# Mutational analysis of an antibody Fv against ribonuclease VapC

The target is the bacterial ribonuclease VapC: MYLLDTNILSELRRPKPHGAVLAWLEGVADTDLYLSAVTVGEIQAGIEITRRQDAAKAAEIEAWLDAVVETRHVLPMDGRVFREWARLMHGKPDTLIEDAMIAATARVHGLTVVTRNIRDFQSFGVPLLDPFKTE

The starting Fv, numbered sequentially along each chain, is: VH: QVQLVQSGAEVKKPGASVKVSCKASGYSLTGYYINWMRQAPGQGLEWMGWINAYNGKTTYADKFQGRVTFTLDTSISTAYMELSRLRSDDTAVYYCARANPLTPFPFFYWGQGTLVTVSS VL: DVVMTQSPLSLPVTLGQPASISCRSSQSLSRSKEYTYLHWYLQKPGQSPQLLIYLASNRASGVPDRFSGSGSGTDFTLKISRVEAEDVGVYYCMQSLQLPYTFGQGTKLEIK

Computed backbone of the complex, before any changes:
């Protein structure tokens, strides 16, 4: 059961995604793939920045995000997750707010966080997988 | 290994209906769009529409709107295409194909095709 | 609907020689410069279509490097640097910019 971090979704969107990431994705049942509402928000924030510079590119990313959200289970930030987030954030800098939300979602739902940024998640005590380093 | 296995060939009379199945081997359908195409003998490919296998929402090409229905049975990883009020010009090979919205590839995995012959 | 027009519709080629197939769309297949929503398929005799080139120029997995795609906007080309016997079949361009997805008429490649 896997929770995809934002950087994995960004990699999959590329014209030539990394072969190890594609191979990992092919081997995972689609019922085991989850997204966080935080990831959806992070991507939307990036879309709004892009829109000021290139409206056509922003529309492309937005259409892709719509298709992804429409086909994947998106886990909400509910009270259980926010309580876990507050526990994980204790004594941590504000730069980790979004990563802690993703980690809290993973802890509440018993998921493995799939990310290239292993270092950003190590202090949260969640299972991690880096699909760039599989095989 | 992802495979899409379609039901066998069918012979139908004009006015009848046909239901073609498309079974995903080894994996669930639920993260994909299942697309349907057809190819009349000696002709090119024609997109008929898709079903979102996660939420069951359908989109039909205007040409087929009102005659085609896409459905799912997710418990057996199977998508269905039903075409009603068949005419002789509906004689074609019908294909299902899977699209993964996470990747930029439109139709990488195709079923083997199902020949539907409509004759009086 | 986006109309896709291929030429030639029939392409006899000598083994080992290059081949070129043209595809033209009735409107630009790019919303931005990042992606061009044009794809190429090969349908070998008796088989289902298989993806050759996606997003105008990217070879699909397992496709030999003698196949290349190019073009932008409304004009696209598939090239085969040296035709082999296994390349026989019908080649289709397809657009995925907007629904309905549409295919070209097909180009039948034959060894003469």
């Amino acid at each position: 059961m896997y929770l995809l971090d934002t950087n994995i979704l960004s990699e999959l969107r590329r014209p030539k995604p990394h072969g190890a990431v594609l191979a990992w994705l092919e081997g995972v049942a689609d019922t085991d793939l989850y997204l966080s509402a935080v990831t959806v928000g992070e991507i939307q924030a990036g879309i709004e920045i892009t829109r000021r510079q290139d409206a056509a590119k922003a529309a492309e990313i937005e259409a892709w995000l719509d298709a992804v959200v429409e086909t994947r289970h998106v886990l909400p930030m509910d009270g259980r997750v926010f309580r876990e987030w507050a526990r994980l954030m204790h004594g941590k800098p504000d730069t980790l707010i979004e990563d802690a939300m993703i980690a809290a979602t993973a802890r509440v739902h018993g998921l493995t966080v799939v990310t290239r940024n292993i270092r950003d998640f190590q202090s949260f005590g969640v299972p991690l997988l880096d699909p760039f380093k599989t095989e | 290994q992802v495979q899409l296995v379609q039901s066998g060939a069918e012979v139908k009379k004009p006015g009848a209906s046909v239901k073609v199945s498309c079974k995903a081997s080894g994996y669930s359908l639920t993260g994909y769009y299942i697309n349907w195409m057809r190819q009349a003998p000696g002709q090119g490919l024609e997109w008929m529409g898709w079903i979102n296998a996660y939420n069951g929402k359908t989109t039909y090409a205007d040409k087929f709107q009102g005659r085609v229905t896409f459905t799912l049975d997710t418990s057996i990883s199977t998508a269905y295409m039903e075409l009603s009020r068949l005419r002789s010009d509906d004689t074609a090979v019908y294909y299902c194909a899977r699209a993964n919205p996470l990747t930029p590839f439109p139709f990488f995995y195709w079923g083997q095709g199902t020949l539907v012959t409509v004759s009086s | 609907d986006v109309v896709m027009t291929q030429s030639p519709l029939s392409l006899p080629v000598t083994l080992g020689q290059p081949a070129s197939i043209s595809c033209r769309s009735s409107q630009s297949l790019s919303r931005s410069k990042e992606y061009t929503y044009l794809h190429w398929y090969l349908q070998k005799p008796g088989q289902s279509p298989q993806l050759l080139i996606y997003l105008a120029s990217n070879r699909a997995s397992g496709v030999p490097d003698r196949f290349s795609g190019s073009g932008s906007g409304t004009d696209f080309t598939l090239k085969i640097s040296r035709v082999e016997a296994e390349d026989v079949g019908v080649y289709y361009c397809m657009q995925s910019l907007q629904l309905p997805y549409t295919f070209g008429q097909g180009t039948k490649l034959e060894i003469k």

All structures are computed, and every statement about binding is a prediction drawn from the modelled interface rather than a measurement.

## 1. VL Y54F

Carrying VL Y54F, the binder is predicted to be severely impaired relative to the parent sequence. This framework tyrosine rests against target P15 and hydrogen-bonds to its backbone. Phenylalanine keeps the ring but lacks the hydroxyl, suggesting that the bond matters, although the variant's modelled complex is too uncertain to confirm this.

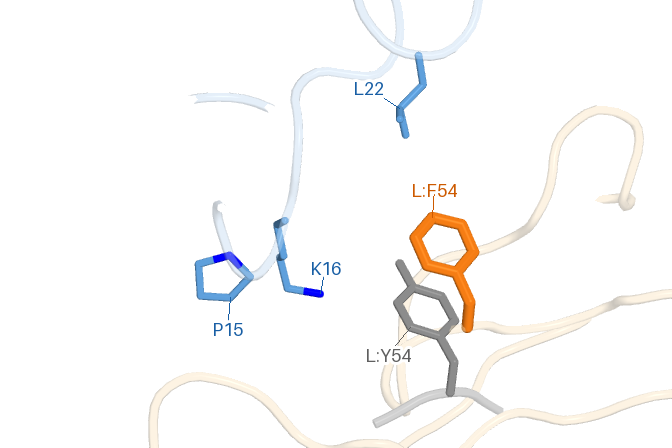
VL Y54F beside target P15, K16 and L22, with the old side chain in gray, the new one in orange and target residues in blue. Dashes in these pictures mark polar contacts in a single prediction; the description keeps to bonds found in a majority of the models.

## 2. VL N58L

VL N58L is computed to be a strongly affinity-reducing mutation. The CDR-L2 asparagine lies against target K16, and with leucine the Fv cannot be placed reliably. A polar amide probably suits the surroundings of a lysine better than a hydrocarbon does.

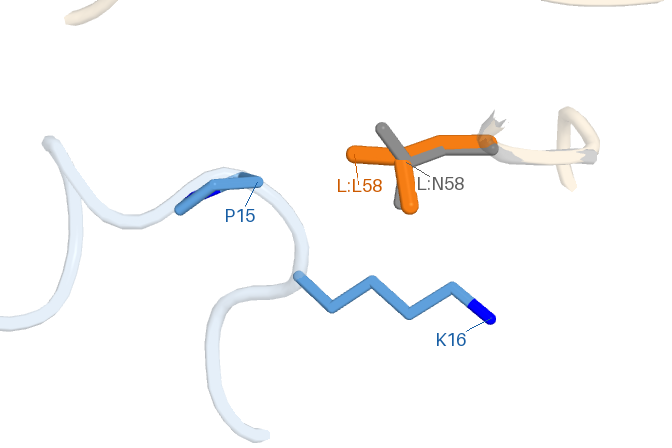
VL N58L laid onto the parent pose, near target P15 and K16.

## 3. VH P101S

With VH P101S applied, predicted binding is greatly reduced. The CDR-H3 proline fits against target A67 and T71 while its backbone hydrogen-bonds to target W64. No dependable complex emerges with serine, which offers less nonpolar surface and may loosen the loop that positions this bond.

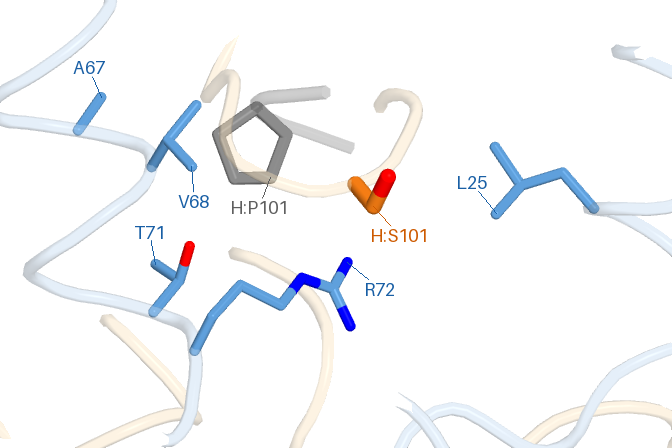
VH P101S superimposed on the parent pose, among target A67, V68, T71 and R72.

## 4. VH Y54E

Bearing VH Y54E, the binder is expected to bind far less well than the parent sequence. This CDR-H2 tyrosine lies along target T71, R72 and H73 and hydrogen-bonds to the histidine. The variant's placement is uncertain, but glutamate presumably cannot replace a broad aromatic face, even with an arginine nearby.

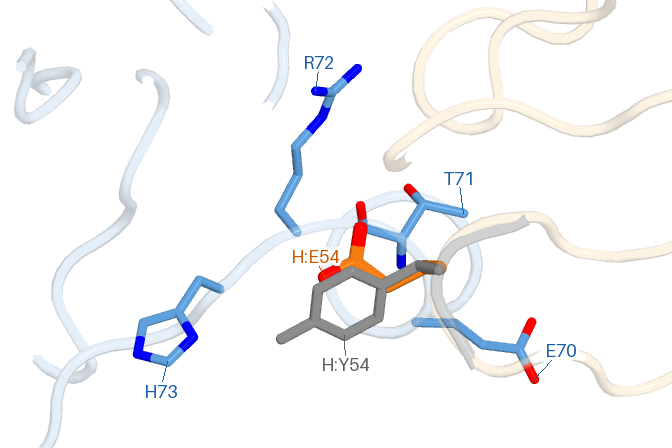
VH Y54E laid onto the parent pose, alongside target E70 to H73.

## 5. VL Y35I

In the modelled complex, VL Y35I is an affinity-reducing change. The CDR-L1 tyrosine hydrogen-bonds to the backbone of target R13 and touches target R13, P15 and E60, whereas isoleucine only leans on R13. New hydrogen bonds form from VL Y37 to target R13 and from VL N58 to the target P15 backbone, but VH L102 and P104 lose contact with target L12 and P15, respectively. The rearrangement apparently cannot make up for tyrosine's reach and hydroxyl.

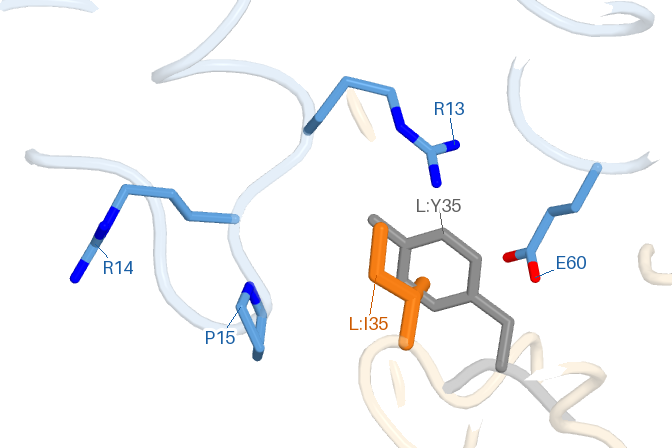
VL Y35I with target R13, R14, P15 and E60.

## 6. VH F105G

With VH F105G in place, computed binding falls sharply. The CDR-H3 phenylalanine covers a nonpolar patch formed by target P17 and L22. Glycine removes that cover and makes the backbone more flexible, and either effect could explain why no well-defined complex is obtained.

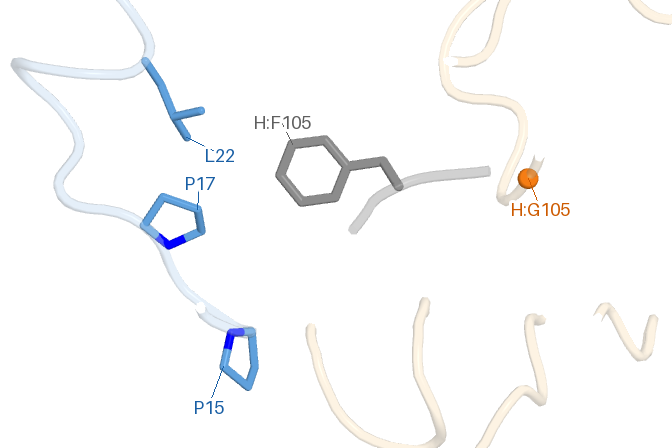
VH F105G overlaid on the parent pose, facing target P15, P17 and L22.

## 7. VH G31T

Carrying VH G31T, the binder is greatly impaired in predicted binding. This CDR-H1 glycine hydrogen-bonds to target R72 through its backbone. A branched threonine may crowd that close approach or disfavor the required backbone shape, but the variant's model is too unreliable to distinguish these explanations.

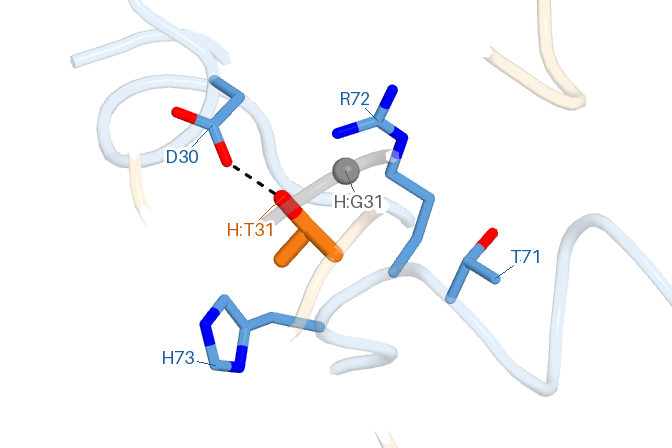
VH G31T near target D30, T71, R72 and H73.

## 8. VL R31Q

VL R31Q is predicted to be affinity-neutral, and the parent sequence is retained. Both arginine and glutamine at this CDR-L1 position rest against target E60. The arginine forms no salt bridge with that glutamate, so its positive charge appears dispensable.

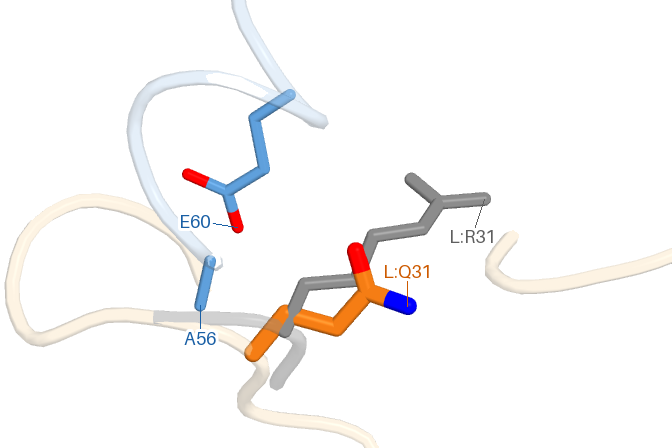
VL R31Q beside target A56 and E60.

## 9. VH P104Y

With VH P104Y applied, modelled binding is reduced. The CDR-H3 proline sits against target P15, while tyrosine instead reaches target R13 and W64, and VH Y54 adds a contact with target E70. These new contacts seem to be worth less than proline's compact fit or its restraint on the loop.

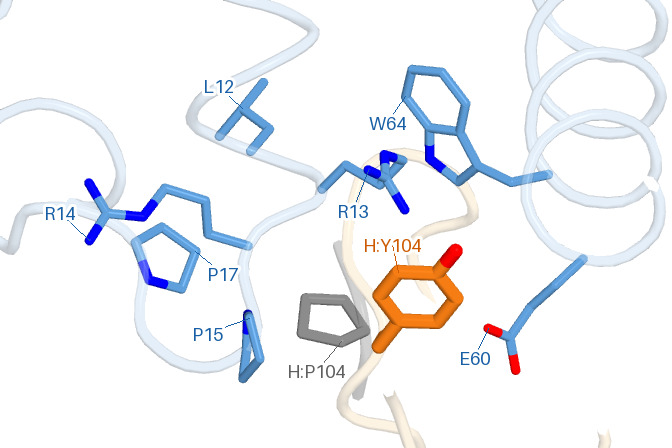
VH P104Y among target residues including R13, P15 and W64.

## 10. VH T103P

Bearing VH T103P, the binder is computed to bind much more weakly than the parent sequence. The CDR-H3 threonine only grazes target L12, L22 and L25, so its contacts hardly explain why the variant finds no credible placement. Proline removes a backbone NH and restricts rotation, which may distort the loop between the hydrophobic VH L102 and F105.

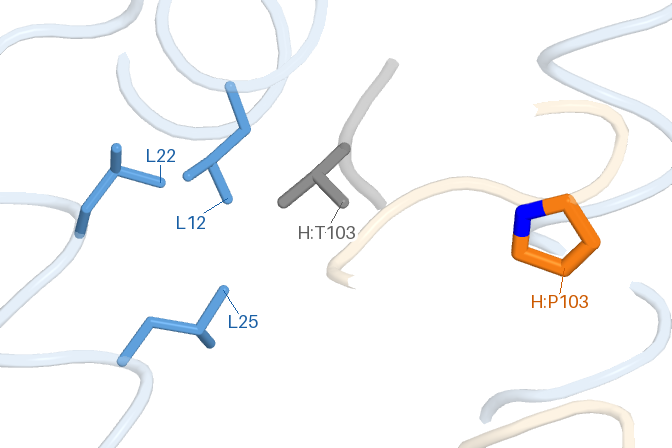
VH T103P superimposed on the parent pose, near target L12, L22 and L25.

## 11. VH K57Q

VH K57Q is expected to be an affinity-reducing mutation. Lysine and glutamine alike make only marginal contact from CDR-H2 to target E70, but the mutation may remove a longer-range attraction to that acid. Distant contacts also shift: VL N58 replaces VL Y54 in bonding to the target P15 backbone, and VH L102 and P104 disengage from target L12 and P15, respectively. The cause therefore remains uncertain.

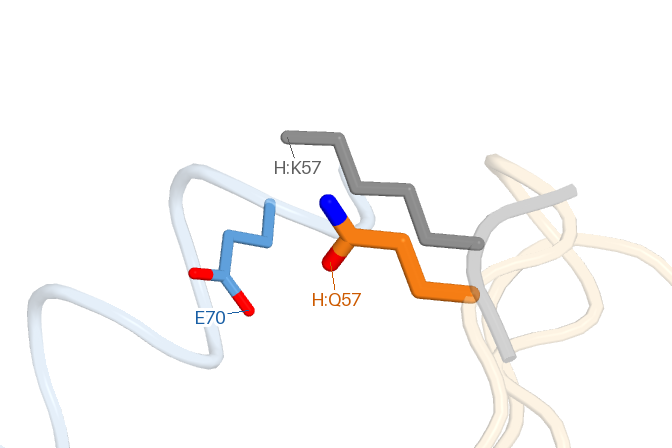
VH K57Q with target E70.

## 12. VL Y54E

With VL Y54E introduced, binding is predicted to drop steeply. The tyrosine's contact with target P15 and its hydrogen bond to that backbone give way to a poorly defined complex. Neither glutamate nor the earlier phenylalanine can normally donate a side-chain hydrogen bond, which supports a role for the hydroxyl.

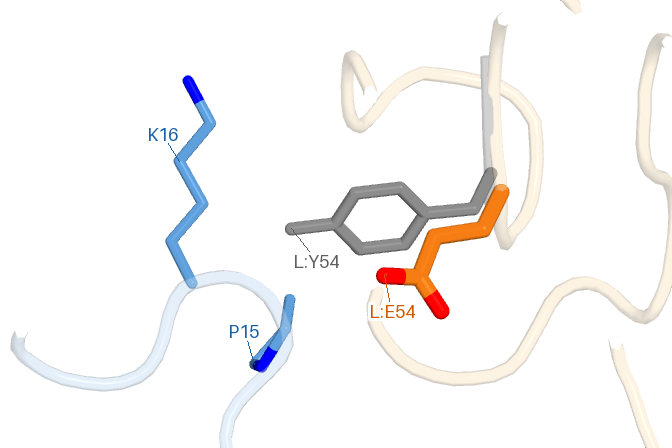
VL Y54E laid onto the parent pose, beside target P15 and K16.

## 13. VH Y33N

Carrying VH Y33N, the binder is severely impaired in modelled binding. The CDR-H1 tyrosine hydrogen-bonds to target E70 and lies against target T71. Asparagine can also form hydrogen bonds but is probably too short to fill both roles, and its model gives no trustworthy contacts.

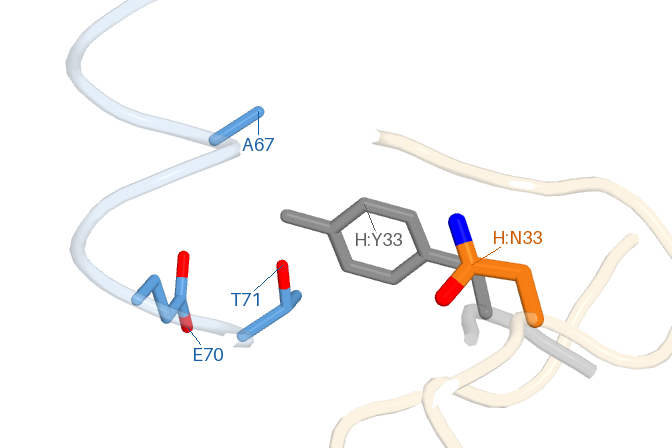
VH Y33N facing target A67, E70 and T71.

## 14. VL R31L

VL R31L is predicted to be affinity-enhancing, and this variant becomes the parent sequence. Leucine keeps arginine's contact with target E60. Elsewhere VH Y27 meets target A29, while VH Y32 leaves target D30 and VH L102 leaves target L25. Because glutamine makes no appreciable difference here, removing the charge seems insufficient in itself. A nonpolar side chain may fit better against the aliphatic part of the glutamate.

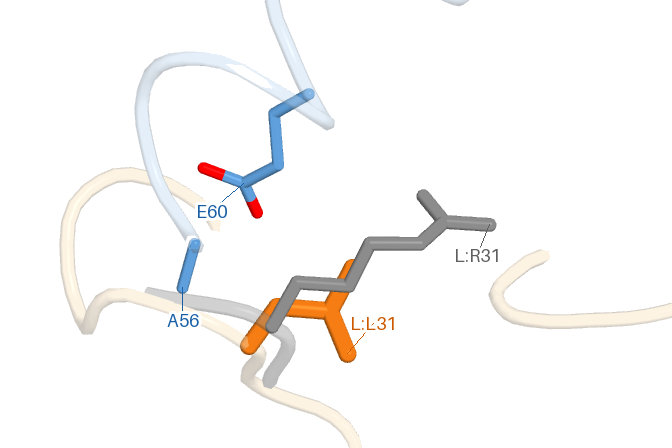
VL R31L beside target A56 and E60.

## 15. VL Y35L

With VL Y35L added to the new parent sequence, computed binding is reduced. Leucine still touches target P15 but gives up tyrosine's contact with target R13 and the hydrogen bond to its backbone. VH T30 gains a hydrogen bond to target D30, while those from VH N52 to the target E70 backbone and from VH Y109 to target E26 disappear. Like isoleucine, leucine appears able to cover only part of the surface that tyrosine spans.

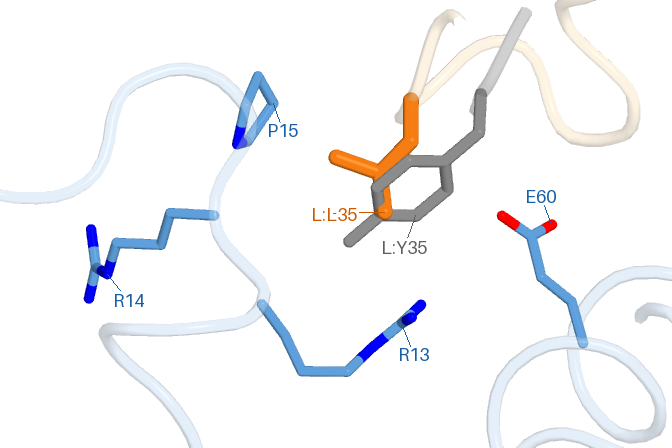
VL Y35L with target R13, R14, P15 and E60.

## 16. VH A99E

Bearing VH A99E, the binder is improved in predicted binding, and the mutation joins VL R31L in the parent sequence. Neither alanine nor glutamate at this CDR-H3 position makes persistent contact with the target. Elsewhere VL S32 loses contact with target A56, and VL E34 loses its salt bridge to target R13. The contacts do not explain the improvement, though an indirect effect on the loop is possible.

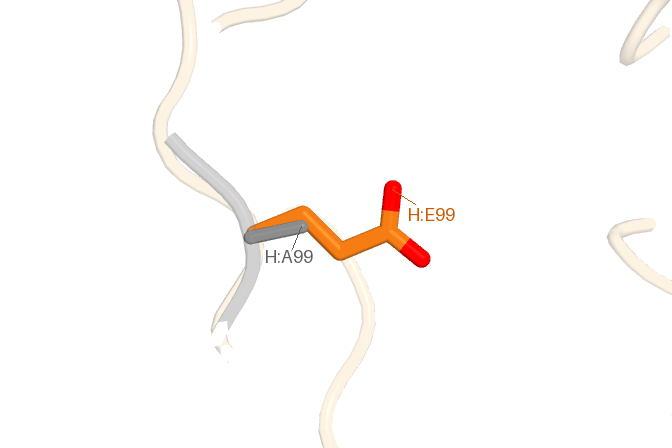
VH A99E, with no target residue close enough to be drawn.

## 17. VH F107R

In the modelled complex, VH F107R is an affinity-enhancing change and is carried forward. The CDR-H3 phenylalanine has no lasting target contact, whereas arginine forms a salt bridge with target E26, replacing the one from VH R98. VH V2 and Y27 gain contacts with target A29 and D30, respectively, and the backbones of VH G31 and target T71 become hydrogen-bonded. In exchange, VH N52 loses a hydrogen bond to target E70 and VH F105 parts from target L22. The benefit plausibly comes from a better-placed positive charge, together with the accompanying adjustment of VH.

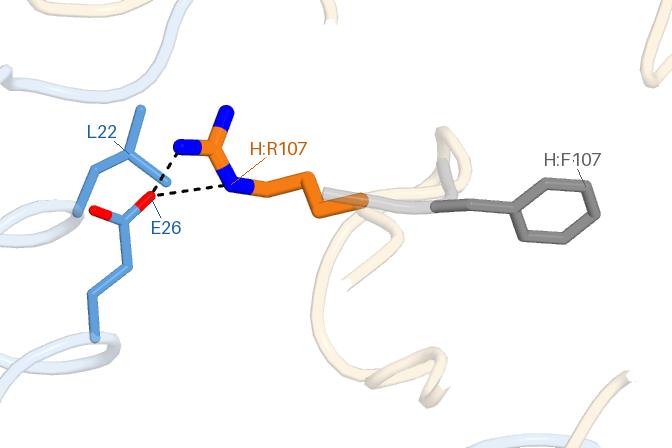
VH F107R near target L22 and E26, with the previous binder laid onto the new pose.

## The resulting design and what the predictions favor

The best design of the series combines VL R31L, VH A99E and VH F107R. Its interface is modelled with confidence, and it is predicted to bind far better than the starting Fv.

Its sequence is: VH: QVQLVQSGAEVKKPGASVKVSCKASGYSLTGYYINWMRQAPGQGLEWMGWINAYNGKTTYADKFQGRVTFTLDTSISTAYMELSRLRSDDTAVYYCARENPLTPFPRFYWGQGTLVTVSS VL: DVVMTQSPLSLPVTLGQPASISCRSSQSLSLSKEYTYLHWYLQKPGQSPQLLIYLASNRASGVPDRFSGSGSGTDFTLKISRVEAEDVGVYYCMQSLQLPYTFGQGTKLEIK

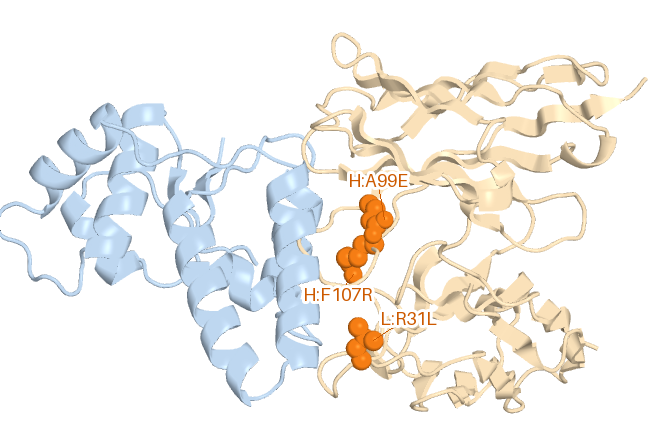
The whole final complex, with the target in pale blue, the binder in pale orange and the side chains that differ from the start as orange spheres.

Against VapC, the predictions favor a shaped, largely nonpolar CDR-H3. VH L102, never itself mutated, sits among target L4, L12, L25 and V68. Around it, proline is preferred at VH 101 and 104, threonine at VH 103, and a bulky hydrophobic residue at VH 105, facing target P17.

Where packing and hydrogen bonding coincide, the predictions favor tyrosine: VH Y33 and Y54 along target E70 to H73, and VL Y35 at target R13 and P15. VL Y54 also tolerates neither substitution tried, although in the final model VL N58 makes the bond to the target P15 backbone. Arginine is favored at VH 107 opposite target E26, leucine at VL 31 against target E60, and glutamate at VH 99 for reasons the contacts leave open.

The predictions argue against replacing these tyrosines, enlarging VH G31, neutralizing VH K57 or making VL N58 hydrophobic. They likewise disfavor adding or removing prolines at the tip of CDR-H3, even where the existing side chain makes little contact with the target.